The target is an XRE family transcriptional regulator from Nevskiaceae.

Target sequence: MPRSRKSRYADEYRVLLELLADARIASGITQVELSKKTGTSQGMLSKIERGVVRIDMADLLDYIDGIGADPIAFMTSYLKAIGWKPSGKKRKS

Starting binder sequence: MSETRREEIQRVAEILLEMLANGRAGREKAKEKLRELAEENPFHPFDVEFFAAVIELVEKASQ

The two are predicted to dock like this:
């Protein structure tokens, strides 16, 4: 089973892509429908979801808005999923 | 962190805060402003440090 185990440990960005795709699927919106809402081609959305093209903040907001999700809630869930801490990996205590 | 990257982080956070204050009406303006930022200086499309810094600013300001 190719679970991209190496990507899981080395690339928090791929967690973002998984969460984006999961959110779109949960909303019942296809890539074609999302492309019409965002103006981003279906081919580009496919490349973004597969990690071929990196998403920026403008594209991320378009994606999240297009599926009707809350941008801040989504971004917060992402940080939780990767275990992000406000101080990063630096320990102060 | 470069001064330009820090300024972009702050600008994105301000856009998101404004969006939150204006609900659905603010989303269209937020998208327009974010697109302008990408055109001015295509900073790296997305990285975790940039993302986290933006959200931290938004969460502090919204609480």
């Amino acid at each position: 089973m190719p679970r991209s185990r190496k990507s899981r440990y080395a690339d928090e960005y791929r967690v973002l892509l998984e969460l984006l795709a999961d959110a779109r699927i949960a909303s019942g919106i296809t890539q074609v429908e999302l492309s019409k809402k965002t103006g981003t081609s279906q081919g580009m959305l496919s490349k973004i979801e597969r990690g071929v093209v990196r998403i920026d903040m403008a594209d991320l907001l378009d994606y999240i808005d297009g599926i009707g999700a809350d941008p801040i809630a989504f971004m917060t869930s992402y940080l939780k999923a990767i275990g992000w801490k406000p101080s990063g990996k630096k320990r102060k205590s | 962190m470069s001064e330009t990257r820090r300024e972009e982080i702050q600008r994105v956070a301000e856009i998101l805060l404004e969006m939150l204050a204006n609900g659905r009406a603010g989303r269209e303006k937020a998208k327009e402003k974010l697109r302008e930022l990408a055109e001015e200086n295509p900073f790296h499309p997305f990285d975790v440090e940039f993302f986290a810094a933006v959200i931290e600013l938004v969460e502090k300001a919204s609480q």

All structures and binding outcomes here are computed predictions, not measurements.

## Design 1: E59M

Binder Glu59, in helix 3, hydrogen-bonds to target Thr76. With E59M, predicted affinity is essentially unchanged, and the starting binder remains the parent sequence. Methionine only grazes Thr76, so the hydrogen bond may matter little, although new contacts elsewhere could offset its loss.

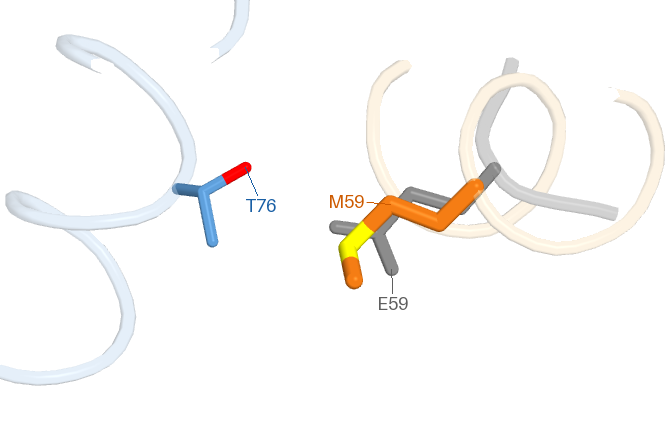
E59M beside target Thr76, with the old side chain gray, the new one orange and target residues blue. In every panel, a dashed line is a polar contact in that particular model; a bond that most other predictions lack is treated as absent in the text.

## Design 2: F51L

F51L replaces a helix 3 ring that lies against target Leu60, Met75, Tyr78 and Leu79. The design is predicted to bind more tightly and becomes the parent sequence. Leucine contacts target Met57, Met75 and Tyr78, and may fit this hydrophobic patch more easily than a rigid ring.

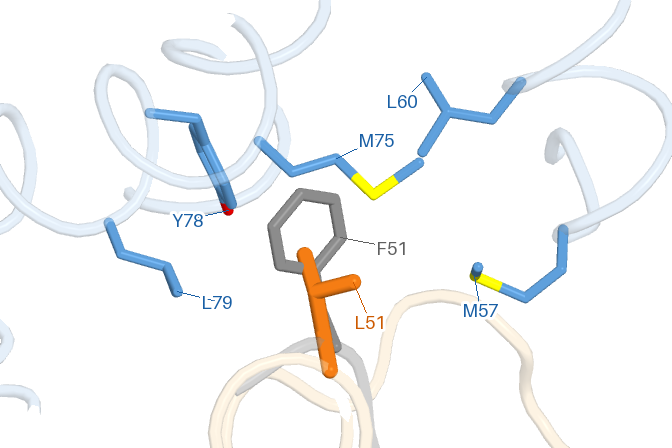
F51L among target Met57, Leu60, Met75, Tyr78 and Leu79.

## Design 3: A52E

Binder Ala52, in helix 3, touches target Leu79 and Trp84. The calculation disfavors A52E, and the edit is dropped. Glutamate retains only the Trp84 contact, and its charge is probably costly beside these nonpolar side chains.

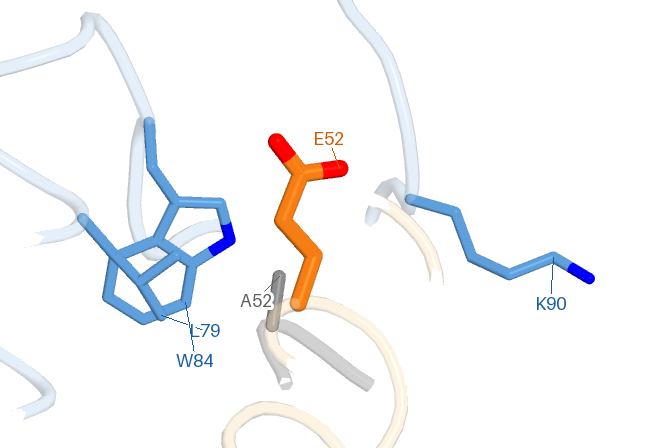
A52E with target Leu79, Trp84 and Lys90.

## Design 4: V48A

V48A trims a residue at the start of helix 3 that contacts target Glu12 and Trp84. Predicted affinity holds level, and the parent sequence stays. Alanine keeps only Trp84, but a new hydrogen bond from binder Asp47 to target Tyr9 may compensate.

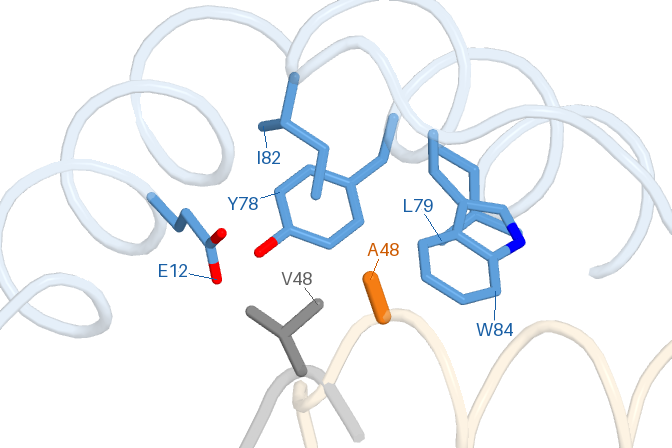
V48A near target Glu12, Ile82 and Trp84.

## Design 5: V48P

V48P replaces the same valine, next to target Glu12 and Trp84. Predicted affinity is higher, and the edit is carried forward. Proline keeps both contacts and adds target Tyr9 and Ile82. Its ring likely covers more of this surface, and its constrained backbone suits the first turn of a helix.

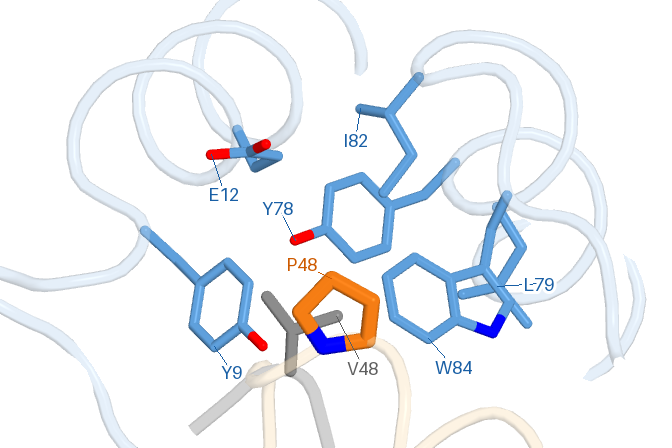
V48P near target Tyr9, Glu12, Ile82 and Trp84.

## Design 6: A25S/P48V/I55V

Binder Ala25, in helix 2, has no stable target contact; Pro48 touches target Tyr9, Glu12, Ile82 and Trp84; and binder Ile55, in helix 3, touches target Ile72 and Met75. A25S/P48V/I55V is predicted to bind more weakly and is set aside.

Ser25 stays off the interface, Val48 loses target Tyr9, and Val55 trades target Ile72 for Leu79. Removing the proline is a plausible cause given design 5, although the other edits may contribute.

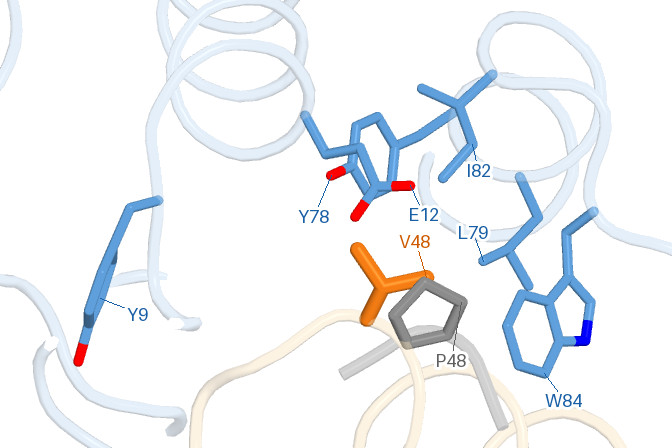
P48V near target Tyr9, Glu12, Ile82 and Trp84.

## Design 7: R27L/H44D/D47E

Binder Arg27, in helix 2, forms a salt bridge with target Asp65. In the loop before helix 3, His44 has no lasting target contact and Asp47 touches target Tyr9. The calculation favors R27L/H44D/D47E, which becomes the parent sequence.

Leu27 rests against target Leu61 and Asp65, Asp44 forms a salt bridge with target Arg54, and Glu47 stays on Tyr9. The added nonpolar contact and the new charge pair could both help, but no edit's effect is isolated.

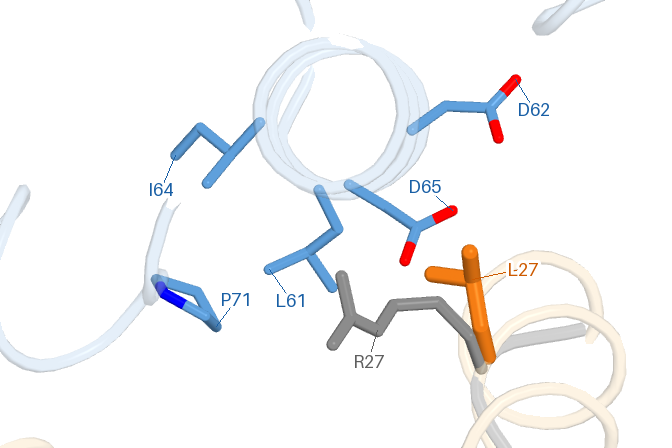
R27L near target Leu61, Asp62 and Asp65.

## Design 8: E8Q/E39R/A61L

E8Q/E39R/A61L alters one residue in each binder helix, none in sustained contact with the target. Predicted affinity is higher, and all three edits join the parent sequence. The new side chains also lack stable target partners, so contacts do not explain the gain.

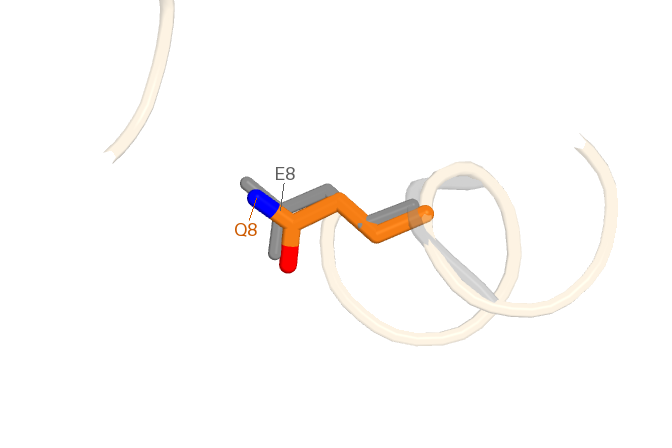
E8Q, with no target residue near enough to draw.

## Design 9: L34Q

Binder Leu34, in helix 2, lies against target Met57. L34Q lowers predicted affinity and is not kept. Glutamine touches target Ala58 instead, suggesting that a polar amide is a poor substitute for leucine beside the methionine.

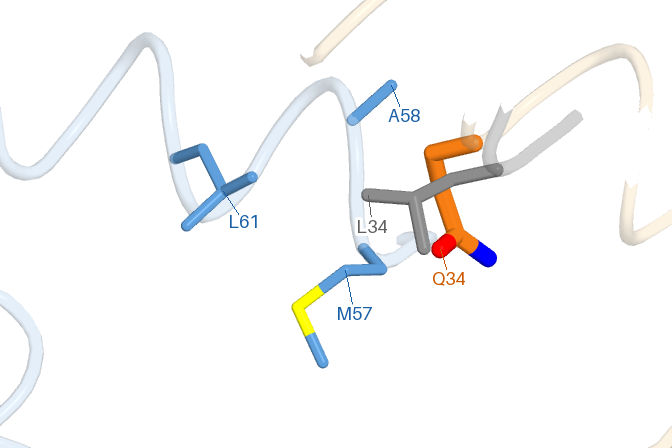
L34Q with target Met57, Ala58 and Leu61.

## Design 10: K31R

K31R replaces a helix 2 lysine that touches target Ala58 and forms a salt bridge with target Asp62. The calculation shows no clear preference, so lysine stays. Arginine keeps those contacts, adding a salt bridge to target Asp59 and a hydrogen bond to the Ala58 backbone. The cost of shedding water may cancel these additions.

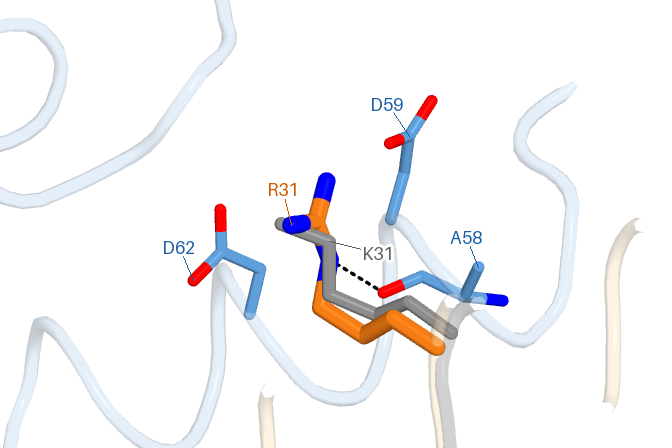
K31R with target Ala58, Asp59 and Asp62.

## Design 11: L51W

In the parent sequence, Leu51 contacts target Met75, Tyr78 and Leu79. L51W is predicted to bind more weakly, and leucine is retained. Tryptophan keeps Met75 and Leu79 but loses Tyr78. Together with design 2, this suggests that large aromatic groups fit the site less well than leucine.

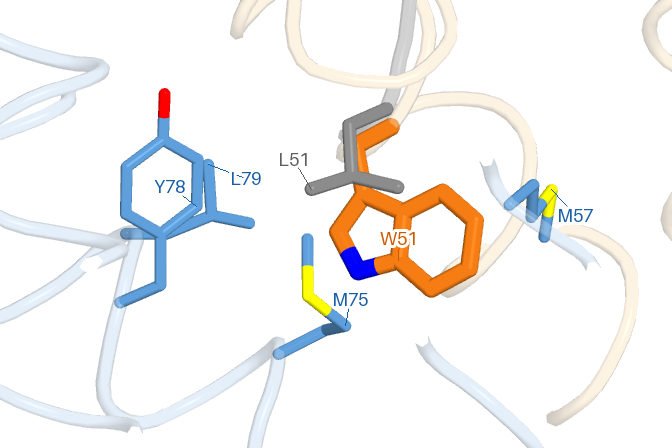
L51W among target Met57, Met75, Tyr78 and Leu79.

## Design 12: E47G

E47G removes a binder loop side chain that leans on target Tyr9. Predicted affinity is lower, and the edit is discarded. Glycine hardly reaches the tyrosine, and its flexibility may also make the loop harder to hold in place.

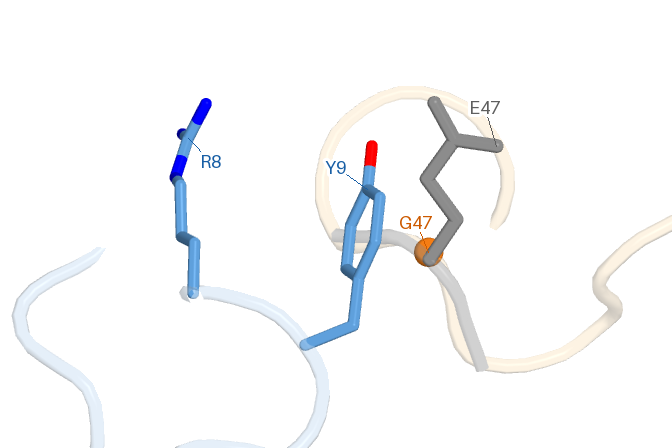
E47G beside target Arg8 and Tyr9.

## Design 13: L34R/E49R/L51I

Binder Leu34 contacts target Met57, Glu49 in helix 3 contacts target Trp84, and Leu51 contacts target Met75, Tyr78 and Leu79. With L34R/E49R/L51I, predicted affinity is far lower, and the parent sequence stands.

Arg49 and Ile51 keep their predecessors' partners, whereas Arg34 leaves Met57 for target Ala58 and a salt bridge with Asp62. Binder Leu20 and Leu27 also lose target Ile72 and Leu61, respectively. The shift away from Met57 echoes design 9, but the drop cannot be assigned to one edit.

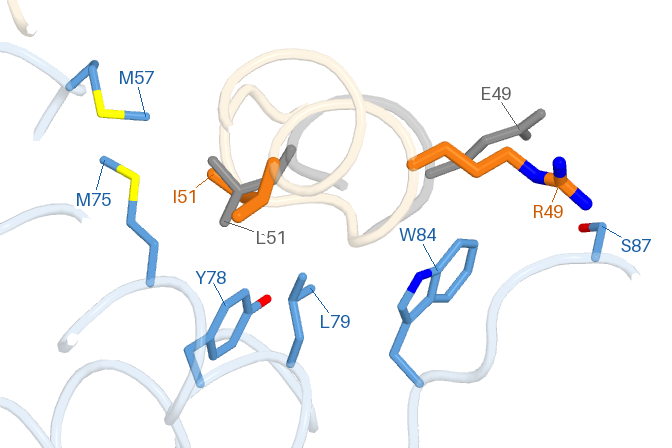
E49R/L51I near target Met75, Tyr78, Leu79 and Trp84.

## Design 14: M19L

Binder Met19, in helix 1, touches target Leu61. M19L is predicted to bind about as tightly as the parent sequence and is not adopted. Leucine makes the same contact, so either nonpolar side chain appears adequate.

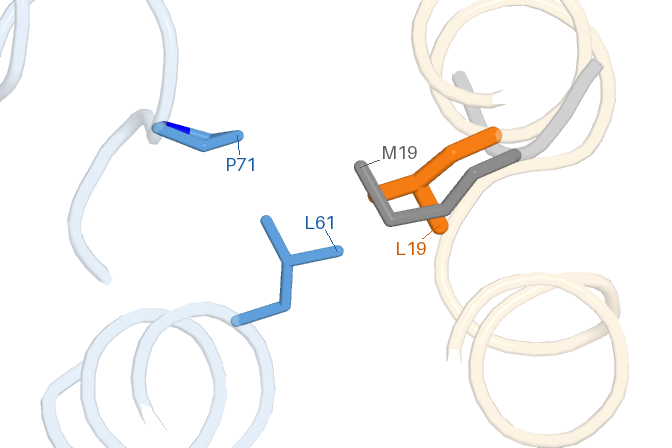
M19L with target Leu61 and Pro71.

## Design 15: F46H/E47M/A52W

Phe46, in the binder loop, sits among target Leu16, Ile55, Asp56, Met57 and Leu60, and its backbone hydrogen-bonds to target Tyr78. Binder Glu47 and Ala52 touch target Tyr9 and Trp84, respectively. F46H/E47M/A52W is disfavored by the calculation and dropped.

His46 keeps the backbone bond but exchanges the other contacts for target Tyr13 and a hydrogen bond to Arg54, which loses its salt bridge with binder Asp44. Met47 stays on Tyr9, and Trp52 adds target Leu79 and Pro86. Vacating the largely hydrophobic site around Phe46 is a likely cost, although that edit is not tested alone.

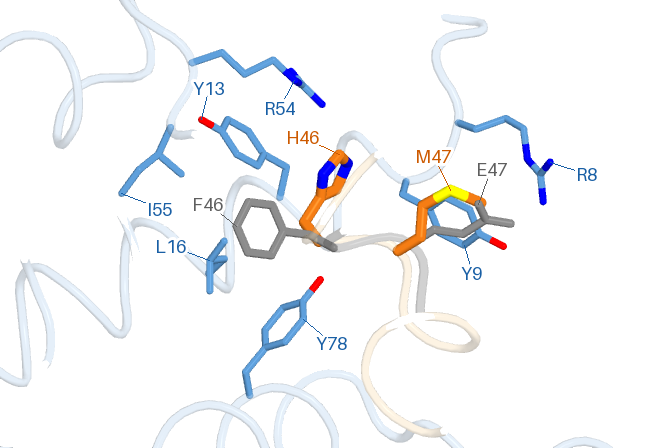
F46H/E47M near target Tyr9, Tyr13, Leu16, Arg54, Ile55 and Tyr78.

## Design 16: L16A

Binder Leu16, in helix 1, contacts target Leu61. L16A is predicted to bind more weakly, so leucine stays. Alanine makes no persistent target contact and is probably too short to reach this nonpolar surface.

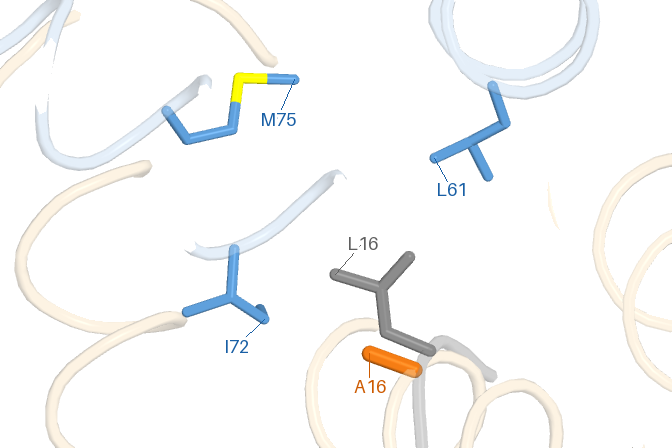
L16A with target Leu61, Ile72 and Met75.

## Design 17: R24N

R24N replaces a helix 2 arginine that forms a salt bridge with target Asp65. Predicted affinity is about the same, and the parent sequence is retained. Asparagine only brushes Asp65, suggesting that this charge pair contributes little.

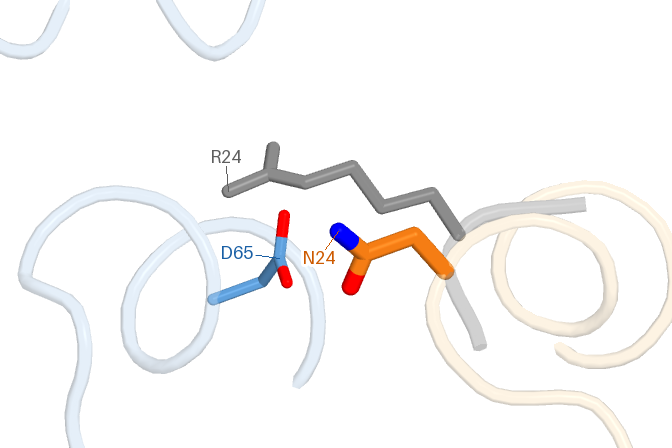
R24N beside target Asp65.

## Final sequence and target preferences

The best binder overall is design 8, which carries E8Q/R27L/E39R/H44D/D47E/V48P/F51L/A61L. It is predicted to bind far more tightly than the starting binder, and its interface is modelled with confidence.

Final binder sequence: MSETRREQIQRVAEILLEMLANGRAGLEKAKEKLRELARENPFDPFEPEFLAAVIELVEKLSQ

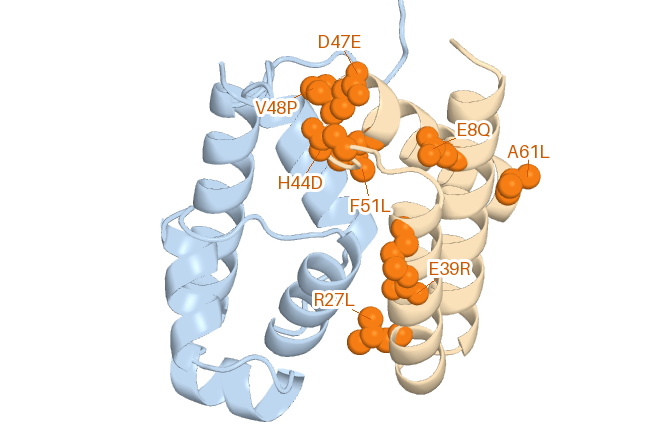
The final complex, with the target pale blue, the binder pale orange and side chains that differ from the start as orange spheres.

The predictions favor a binder with well-fitted nonpolar side chains: Leu16 against target Leu61, Leu34 against target Met57, and Leu51 against target Met75, Tyr78 and Leu79. At binder position 48 they prefer proline to valine, beside target Tyr9, Ile82 and Trp84, and at 47 a side chain that reaches Tyr9. Binder Phe46 in its hydrophobic site, Leu27 near target Leu61 and an acidic residue at 44 facing target Arg54 also appear useful, though the evidence comes from combined edits.

The calculation disfavors aromatic bulk at binder position 51, polar glutamine at 34, glutamate at 52, and truncation at 16 or 47. It is largely indifferent to adding a salt bridge at 31 or removing one at 24, so the predictions favor preserving hydrophobic fit over adding charge pairs along the target's acidic helix.